# Designing a minibinder against ApaG

The site on the bacterial protein ApaG poses a mixed chemical problem. Its strands present nonpolar side chains alongside backbone groups that need hydrogen-bond partners, and charged residues lie among them. A binder must cover the former without leaving the polar groups unsatisfied.

Target sequence: MPSSRAVTRGVVVEVESAFSEAHSEPAQGNWFFLYTIRITNEGDEPVQLISRHWIITDGSGGEEEVRGPGVVGKQPVLSPGESFEYTSGCPLTTTVGSMRGTYQMITSEGESFEAQVAPFTLSLPYALN

Starting minibinder, 63 residues: MSEERRRRVDALAAELRRLFKANRPGTREGVEANASIPRDFLRRFPDEESAEVIRRVWLRAMA

The predicted pose of the binder on its target:
Amino acid sequence: MPSSRAVTRGVVVEVESAFSEAHSEPAQGNWFFLYTIRITNEGDEPVQLISRHWIITDGSGGEEEVRGPGVVGKQPVLSPGESFEYTSGCPLTTTVGSMRGTYQMITSEGESFEAQVAPFTLSLPYALN
Amino acid sequence: MSEERRRRVDALAAELRRLFKANRPGTREGVEANASIPRDFLRRFPDEESAEVIRRVWLRAMA
């Protein structure tokens, strides 16, 4: 299950994830996963991404929260119909886990809302099926 | 001791942030270039405290 999709007030968040064998160190229990997120404003007003909130769950049930301004050092403004896409990665100490969260968005009128990032699984290709 | 350990952890975190900044995060090319850095550091600093610092700095910077 390398993908997820959610829509919040016209903001579409789509995720594709994949295991990165080249950047993992299995002998040391370090597993690296890539993910690409595409954020599309299908609404009728400009919105700006202000901050992110991640909840990261590992295979043992441990959770970690990450909060910070923007994504990858940017706070993109999305006009109606525009998309922003970025790739990043998540290190885990287990072979499976998940991420979910929100982006704080602000409209041109100054209203704040949280665009949802639906849970997506981080797993080895043979750990789930 | 506690102060010496804190200095080592702070120095590791600072070096990691500098290296990640050099490879523009957010592009596939940038994240792939940066992904080798945690692996290389874990090989040189295999203790659990260093591993946790490496992970947290990555998550703050890249996630």

All structures and binding effects described here are computed, not measured. ApaG residues are labelled as the target's, and all others belong to the binder.

## Step 1: R55N/R60W

The R55N/R60W variant's predicted engagement with the target fades. In helix 3, Arg55 forms a salt bridge with target Glu64, whereas the shorter, neutral Asn55 finds no lasting partner. Trp60 keeps the backbone hydrogen bond to target Arg52 and adds one to the backbone of target Arg67. The lost charge pair may explain the decline, but neither substitution is isolated.

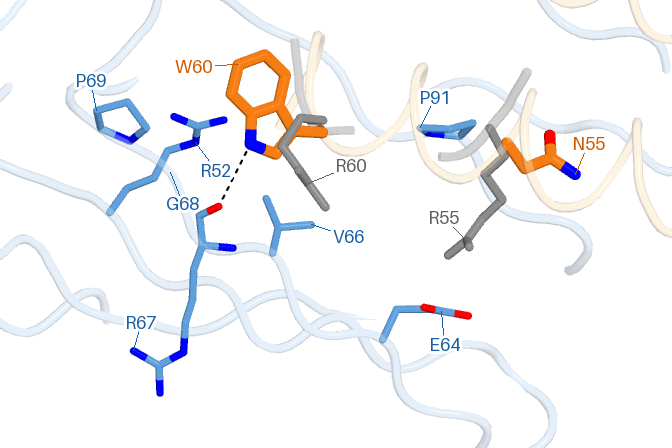
R55N/R60W near target Arg52, Glu64 and Arg67, with old side chains gray, new ones orange and target residues blue. Dashes in these pictures mark polar contacts in a single prediction; the description keeps to bonds found in a majority of the models.

## Step 2: R60E/M62Y

R60E/M62Y is predicted to weaken binding. Both positions keep their backbone hydrogen bonds, to target Arg52 and Ser88 respectively, while the bond to target Tyr35 passes from Ala63 to Tyr62. These small changes do not explain the loss, although reversing a charge near an acidic part of the target could contribute.

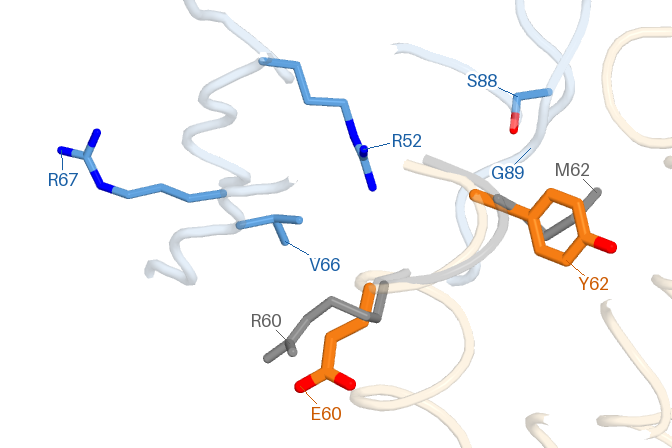
R60E/M62Y with target Arg52, Val66 and Ser88.

## Step 3: L42Y

Predicted affinity after L42Y stays about level with the best design so far. Leucine and tyrosine at this helix 2 position both rest against target Asn30, and the larger ring gains no new partner. The starting design is retained.

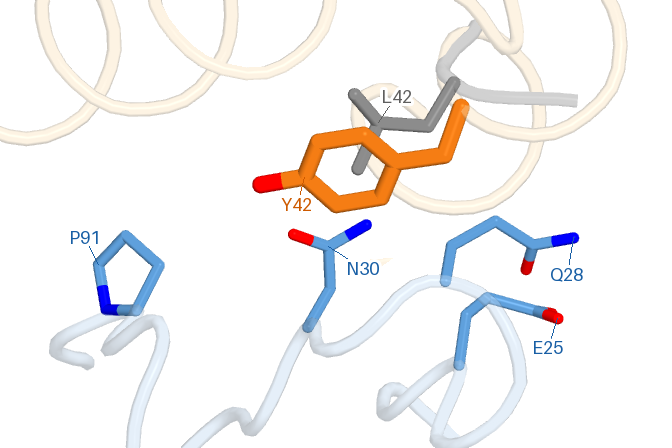
L42Y beside target Glu25, Gln28 and Asn30.

## Step 4: R28F

The R28F variant is expected to engage the target less well. Arg28, in helix 2, only grazes target Leu34 and Thr87. Phenylalanine settles against that leucine, but Glu32 loses its backbone hydrogen bond to target His23. The nonpolar gain may come at the cost of how the helix sits.

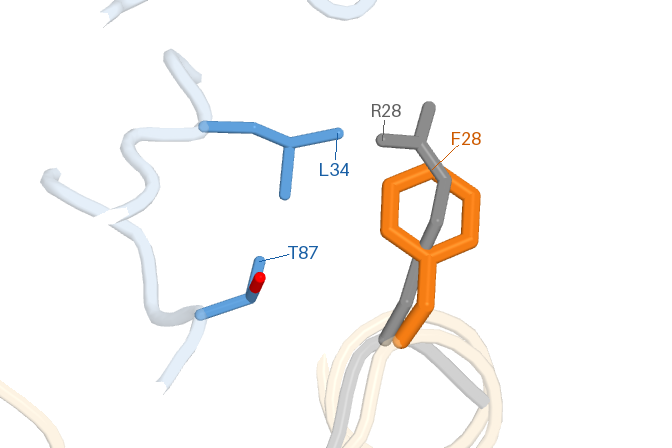
R28F with target Leu34 and Thr87.

## Step 5: T27Y

T27Y weakens modelled binding. Loop residue Thr27 lightly touches target Thr87, while tyrosine makes no stable contact. Neighbouring Gly26 loses its backbone pairing with target Thr87, Glu32 its backbone bond to target His23, and Arg55 its salt bridge with target Glu64. Such scattered losses suggest that the whole binder shifts.

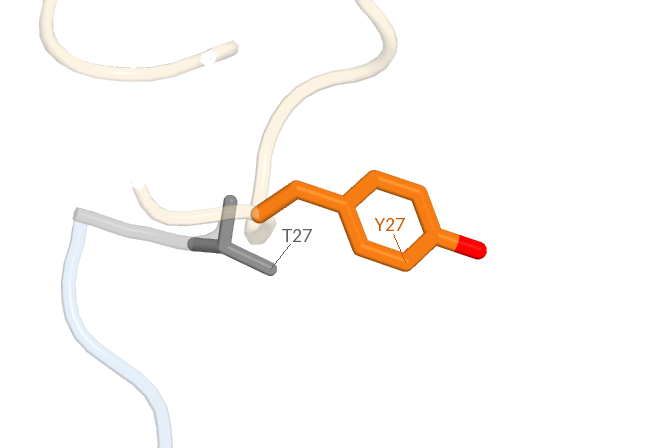
T27Y, with the old binder overlaid on the new pose and no target residue near enough to draw.

## Step 6: E32A/L59I

Computed affinity is roughly maintained following E32A/L59I. Ala32 gives up the glutamate's packing and backbone hydrogen bond with target His23. Ile59 covers target Ile56, Glu64 and Pro91 as leucine does, while Arg60 loses its backbone bond to target Arg52. Opposing effects could be cancelling, and neither substitution is kept.

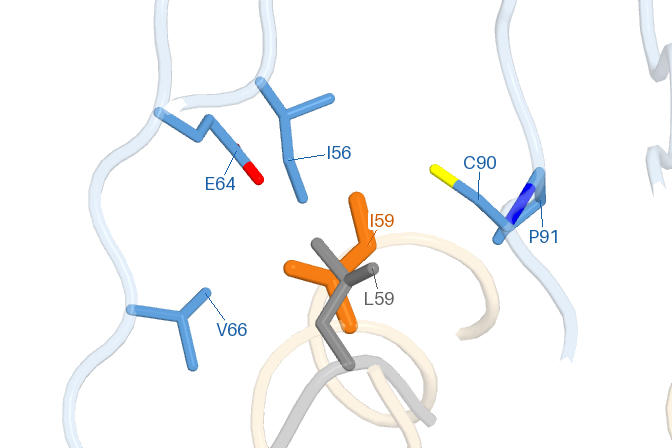
L59I among target Ile56, Glu64 and Pro91.

## Step 7: G26A/E32D

The G26A/E32D variant's modelled engagement declines. Ala26 brushes several target residues but loses glycine's backbone pairing with target Thr87. The shorter Asp32 still hydrogen-bonds to target His23 without packing against it, and Val31 leaves target Leu34. Either substitution could be responsible.

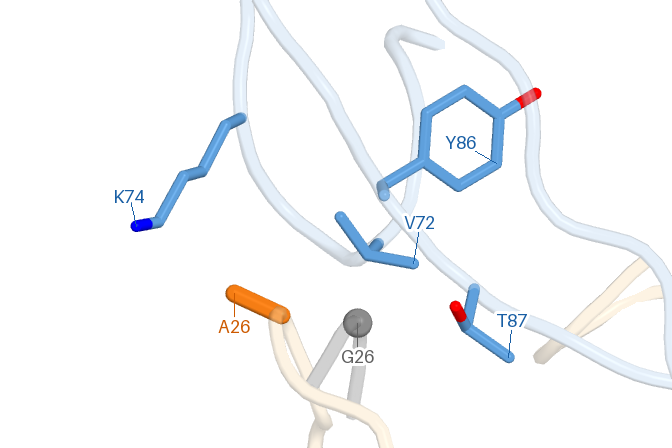
G26A near target Val72, Lys74, Tyr86 and Thr87.

## Step 8: I37L/M62Y

I37L/M62Y is predicted to improve binding, and both substitutions are carried forward. Position 37 in helix 2 has no persistent target contact before or after, and Tyr62 keeps methionine's backbone bond to target Ser88. The gains lie elsewhere: Phe20 meets target Val72, and Pro46 meets target Gln28. Altered packing within the binder is a plausible cause, but neither substitution can be credited alone.

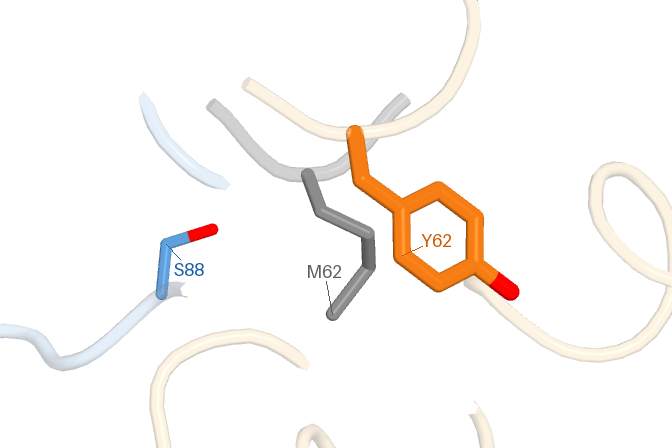
M62Y beside target Ser88.

## Step 9: G26P

Predicted affinity rises above the best design so far with G26P, which is kept. Proline preserves the backbone pairing with target Thr87 and adds packing against target Tyr86. Arg24 replaces Pro25 against target Val72, though Val31 loses target Phe32 and Leu34. Proline's ring probably supplies nonpolar surface while restricting the loop to a suitable shape.

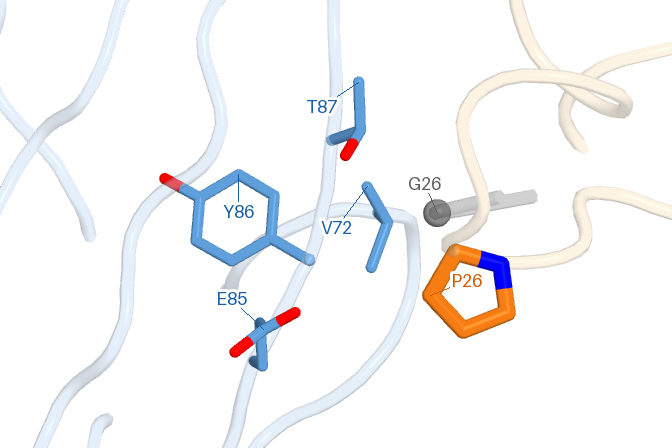
G26P with target Val72, Tyr86 and Thr87.

## Step 10: P26G/E48P

The P26G/E48P variant's predicted engagement fades sharply. Gly26 only skims target Val72 and Tyr86, and the pairing with target Thr87 disappears. Position 48 holds no lasting target contact either way, but proline lacks an amide hydrogen and might distort the start of helix 3, compounding the loop change.

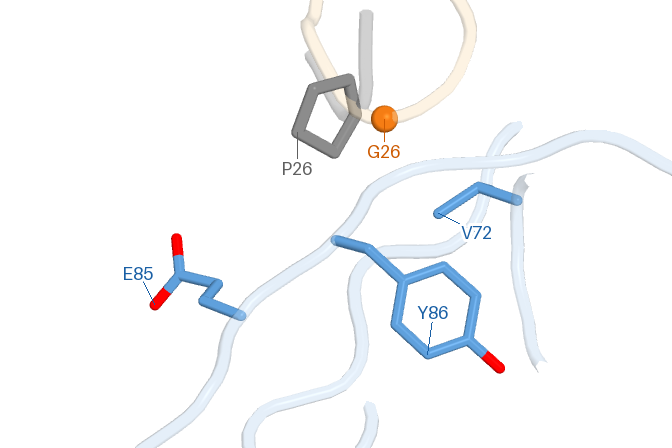
P26G near target Val72, Glu85 and Tyr86.

## Step 11: R24D/L59I

R24D/L59I greatly weakens computed binding. In the loop, Asp24 trades arginine's packing against target Val72 for a salt bridge with target Lys74. Ile59 reaches target Ile56 and Glu64 as well as Pro91, and Val31 regains target Phe32 and Leu34. These mostly favorable-looking contacts do not explain so large a drop.

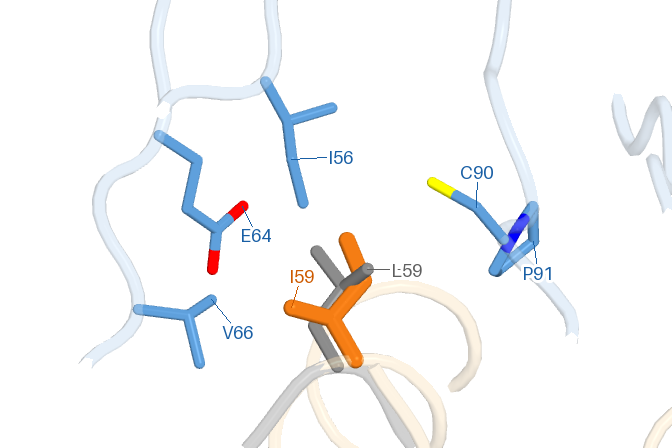
L59I with target Ile56, Glu64 and Pro91.

## Step 12: L59I

Predicted affinity increases following L59I alone, and the substitution is carried forward. Leu59 lies against target Pro91, while Ile59 also meets target Glu64. Val31 again recovers target Phe32 and Leu34, so isoleucine's branching near the backbone may seat both helices better. This result points to R24D as the liability in step 11, despite its salt bridge.

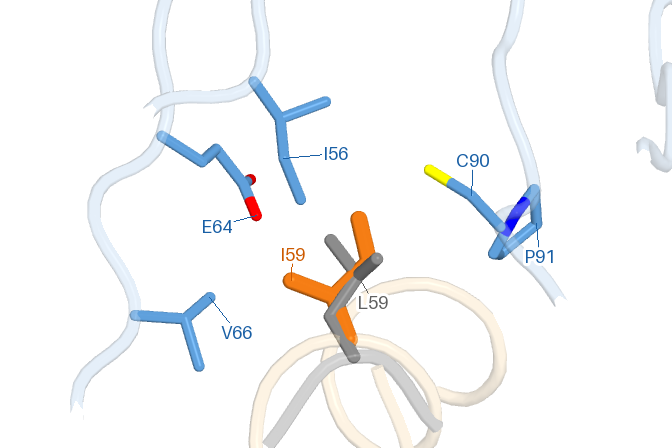
L59I amid target Glu64, Val66 and Pro91.

## Step 13: L42Y

The L42Y variant's expected engagement falls steeply. Leu42 now only brushes target Gln28 and Asn30, whereas tyrosine presses against target Glu25 and Asn30. Arg39 gains a salt bridge with that glutamate, but Arg43 stops packing against it, and Ser36 and Arg39 lose contacts with target His23. The ring may displace its neighbours in this design, a cost not apparent in the starting sequence in step 3.

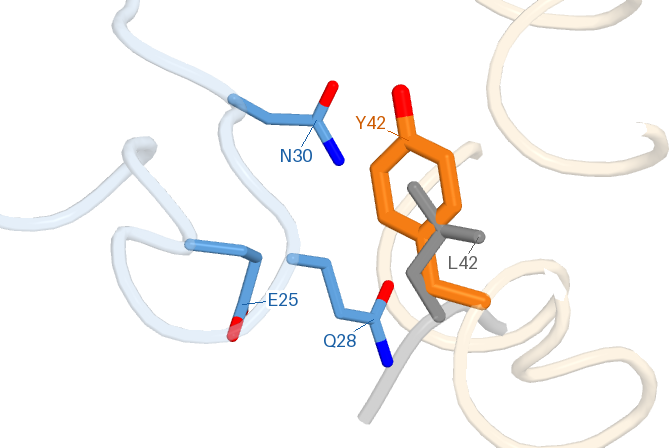
L42Y with target Glu25, Gln28 and Asn30.

## Step 14: P26G

P26G is predicted to weaken binding. Glycine retains the backbone pairing with target Thr87 but gives up the packing against target Tyr86, and Arg24 leaves target Val72. Because the hydrogen bond survives, proline's advantage probably comes from its ring contact or rigidity.

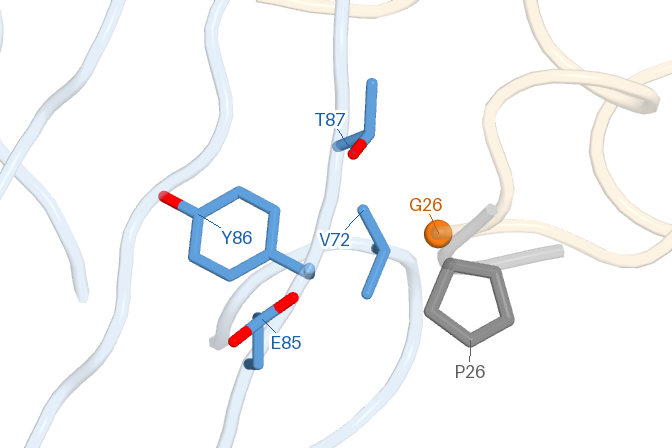
P26G beside target Val72, Tyr86 and Thr87.

## Step 15: R56Q

Modelled affinity following R56Q remains close to that of the best design so far. Arg56 in helix 3 scarcely reaches target Glu64, while glutamine hydrogen-bonds to it and Arg60 gains a salt bridge with it. These polar contacts may only repay the cost of displacing water. Arg56 stays.

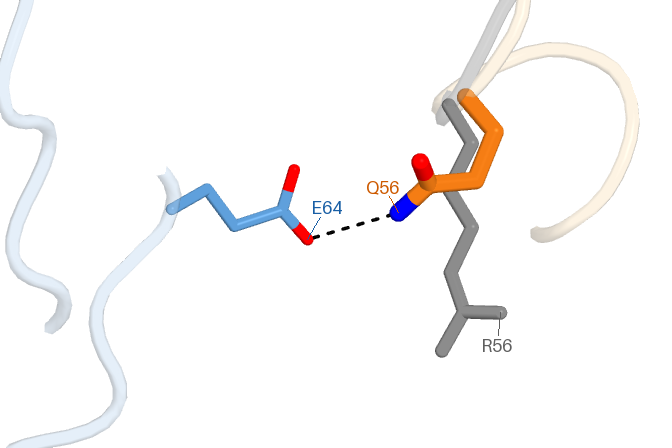
R56Q next to target Glu64.

## Step 16: L42Y/W58M

The L42Y/W58M variant's computed engagement drops markedly. Met58 in helix 3 still touches target Phe32 and Pro91, but loses tryptophan's packing and hydrogen bond at target Gly89, having no equivalent of the indole NH. Tyr42 again meets target Glu25 and Asn30. Since L42Y alone is already very costly here, the share due to W58M is unknown.

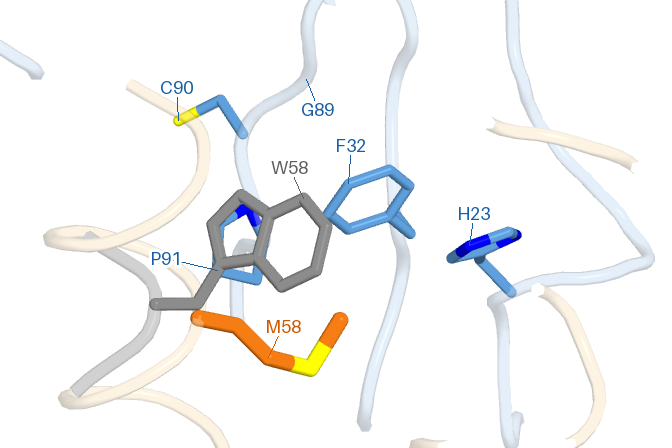
W58M among target Phe32, Gly89 and Pro91.

## Step 17: P26G/L42Y

P26G/L42Y greatly weakens predicted binding. Gly26 keeps its pairing with target Thr87 but loses target Tyr86. Tyr42 only grazes target Glu25 and Asn30, yet Arg39 and Arg43 again lose their packing against target His23 and Glu25 respectively. The result agrees with steps 13 and 14, where each substitution is unfavorable alone.

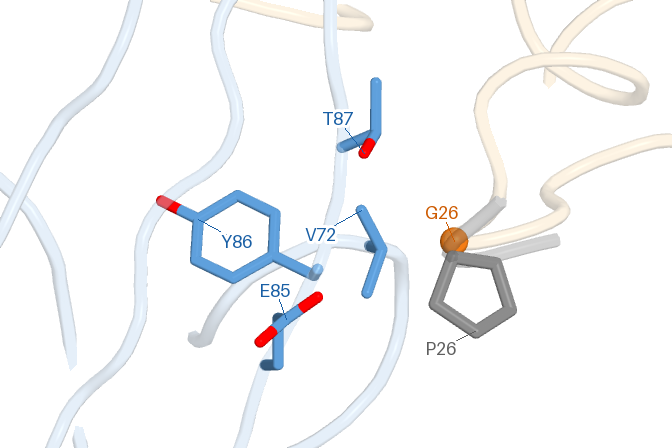
P26G with target Val72, Glu85, Tyr86 and Thr87.

## The final design and what ApaG wants

The best design comes from step 12 and carries G26P/I37L/L59I/M62Y. It is predicted to bind far better than the start, with a confidently modelled interface.

Final sequence: MSEERRRRVDALAAELRRLFKANRPPTREGVEANASLPRDFLRRFPDEESAEVIRRVWIRAYA

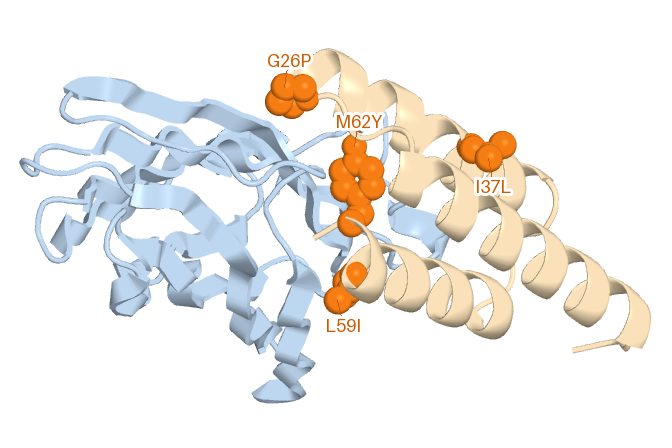
The final complex, with the target pale blue, the binder pale orange and side chains that differ from the start as orange spheres.

The predictions favor proline at binder position 26, where it lies against target Tyr86 and pairs its backbone with target Thr87. Nearby, they prefer the long arginine at 24, against target Val72, to aspartate. In helix 3 they favor isoleucine at 59, beside target Glu64 and Pro91. Leu37 and Tyr62 are supported only as a pair.

Other positions carry the modelled interface without having been tested singly. Compact, nonpolar Val31 and Ala35 cover the region around target Phe32, while polar Glu32, Ser36, Arg39 and Arg43 engage the target's His23 and Glu25 loop. Trp58 offers a broad ring and a hydrogen-bond donor to target Gly89, and Arg55 complements target Glu64. The Ala63 backbone bonds to target Tyr35, Arg52 and Trp54.

The predictions argue against tyrosine at 27, phenylalanine at 28 and, in the improved design, tyrosine at 42. They favor modest changes in shape that preserve existing contacts over added bulk, and an extra salt bridge or hydrogen bond does not by itself signal stronger predicted binding.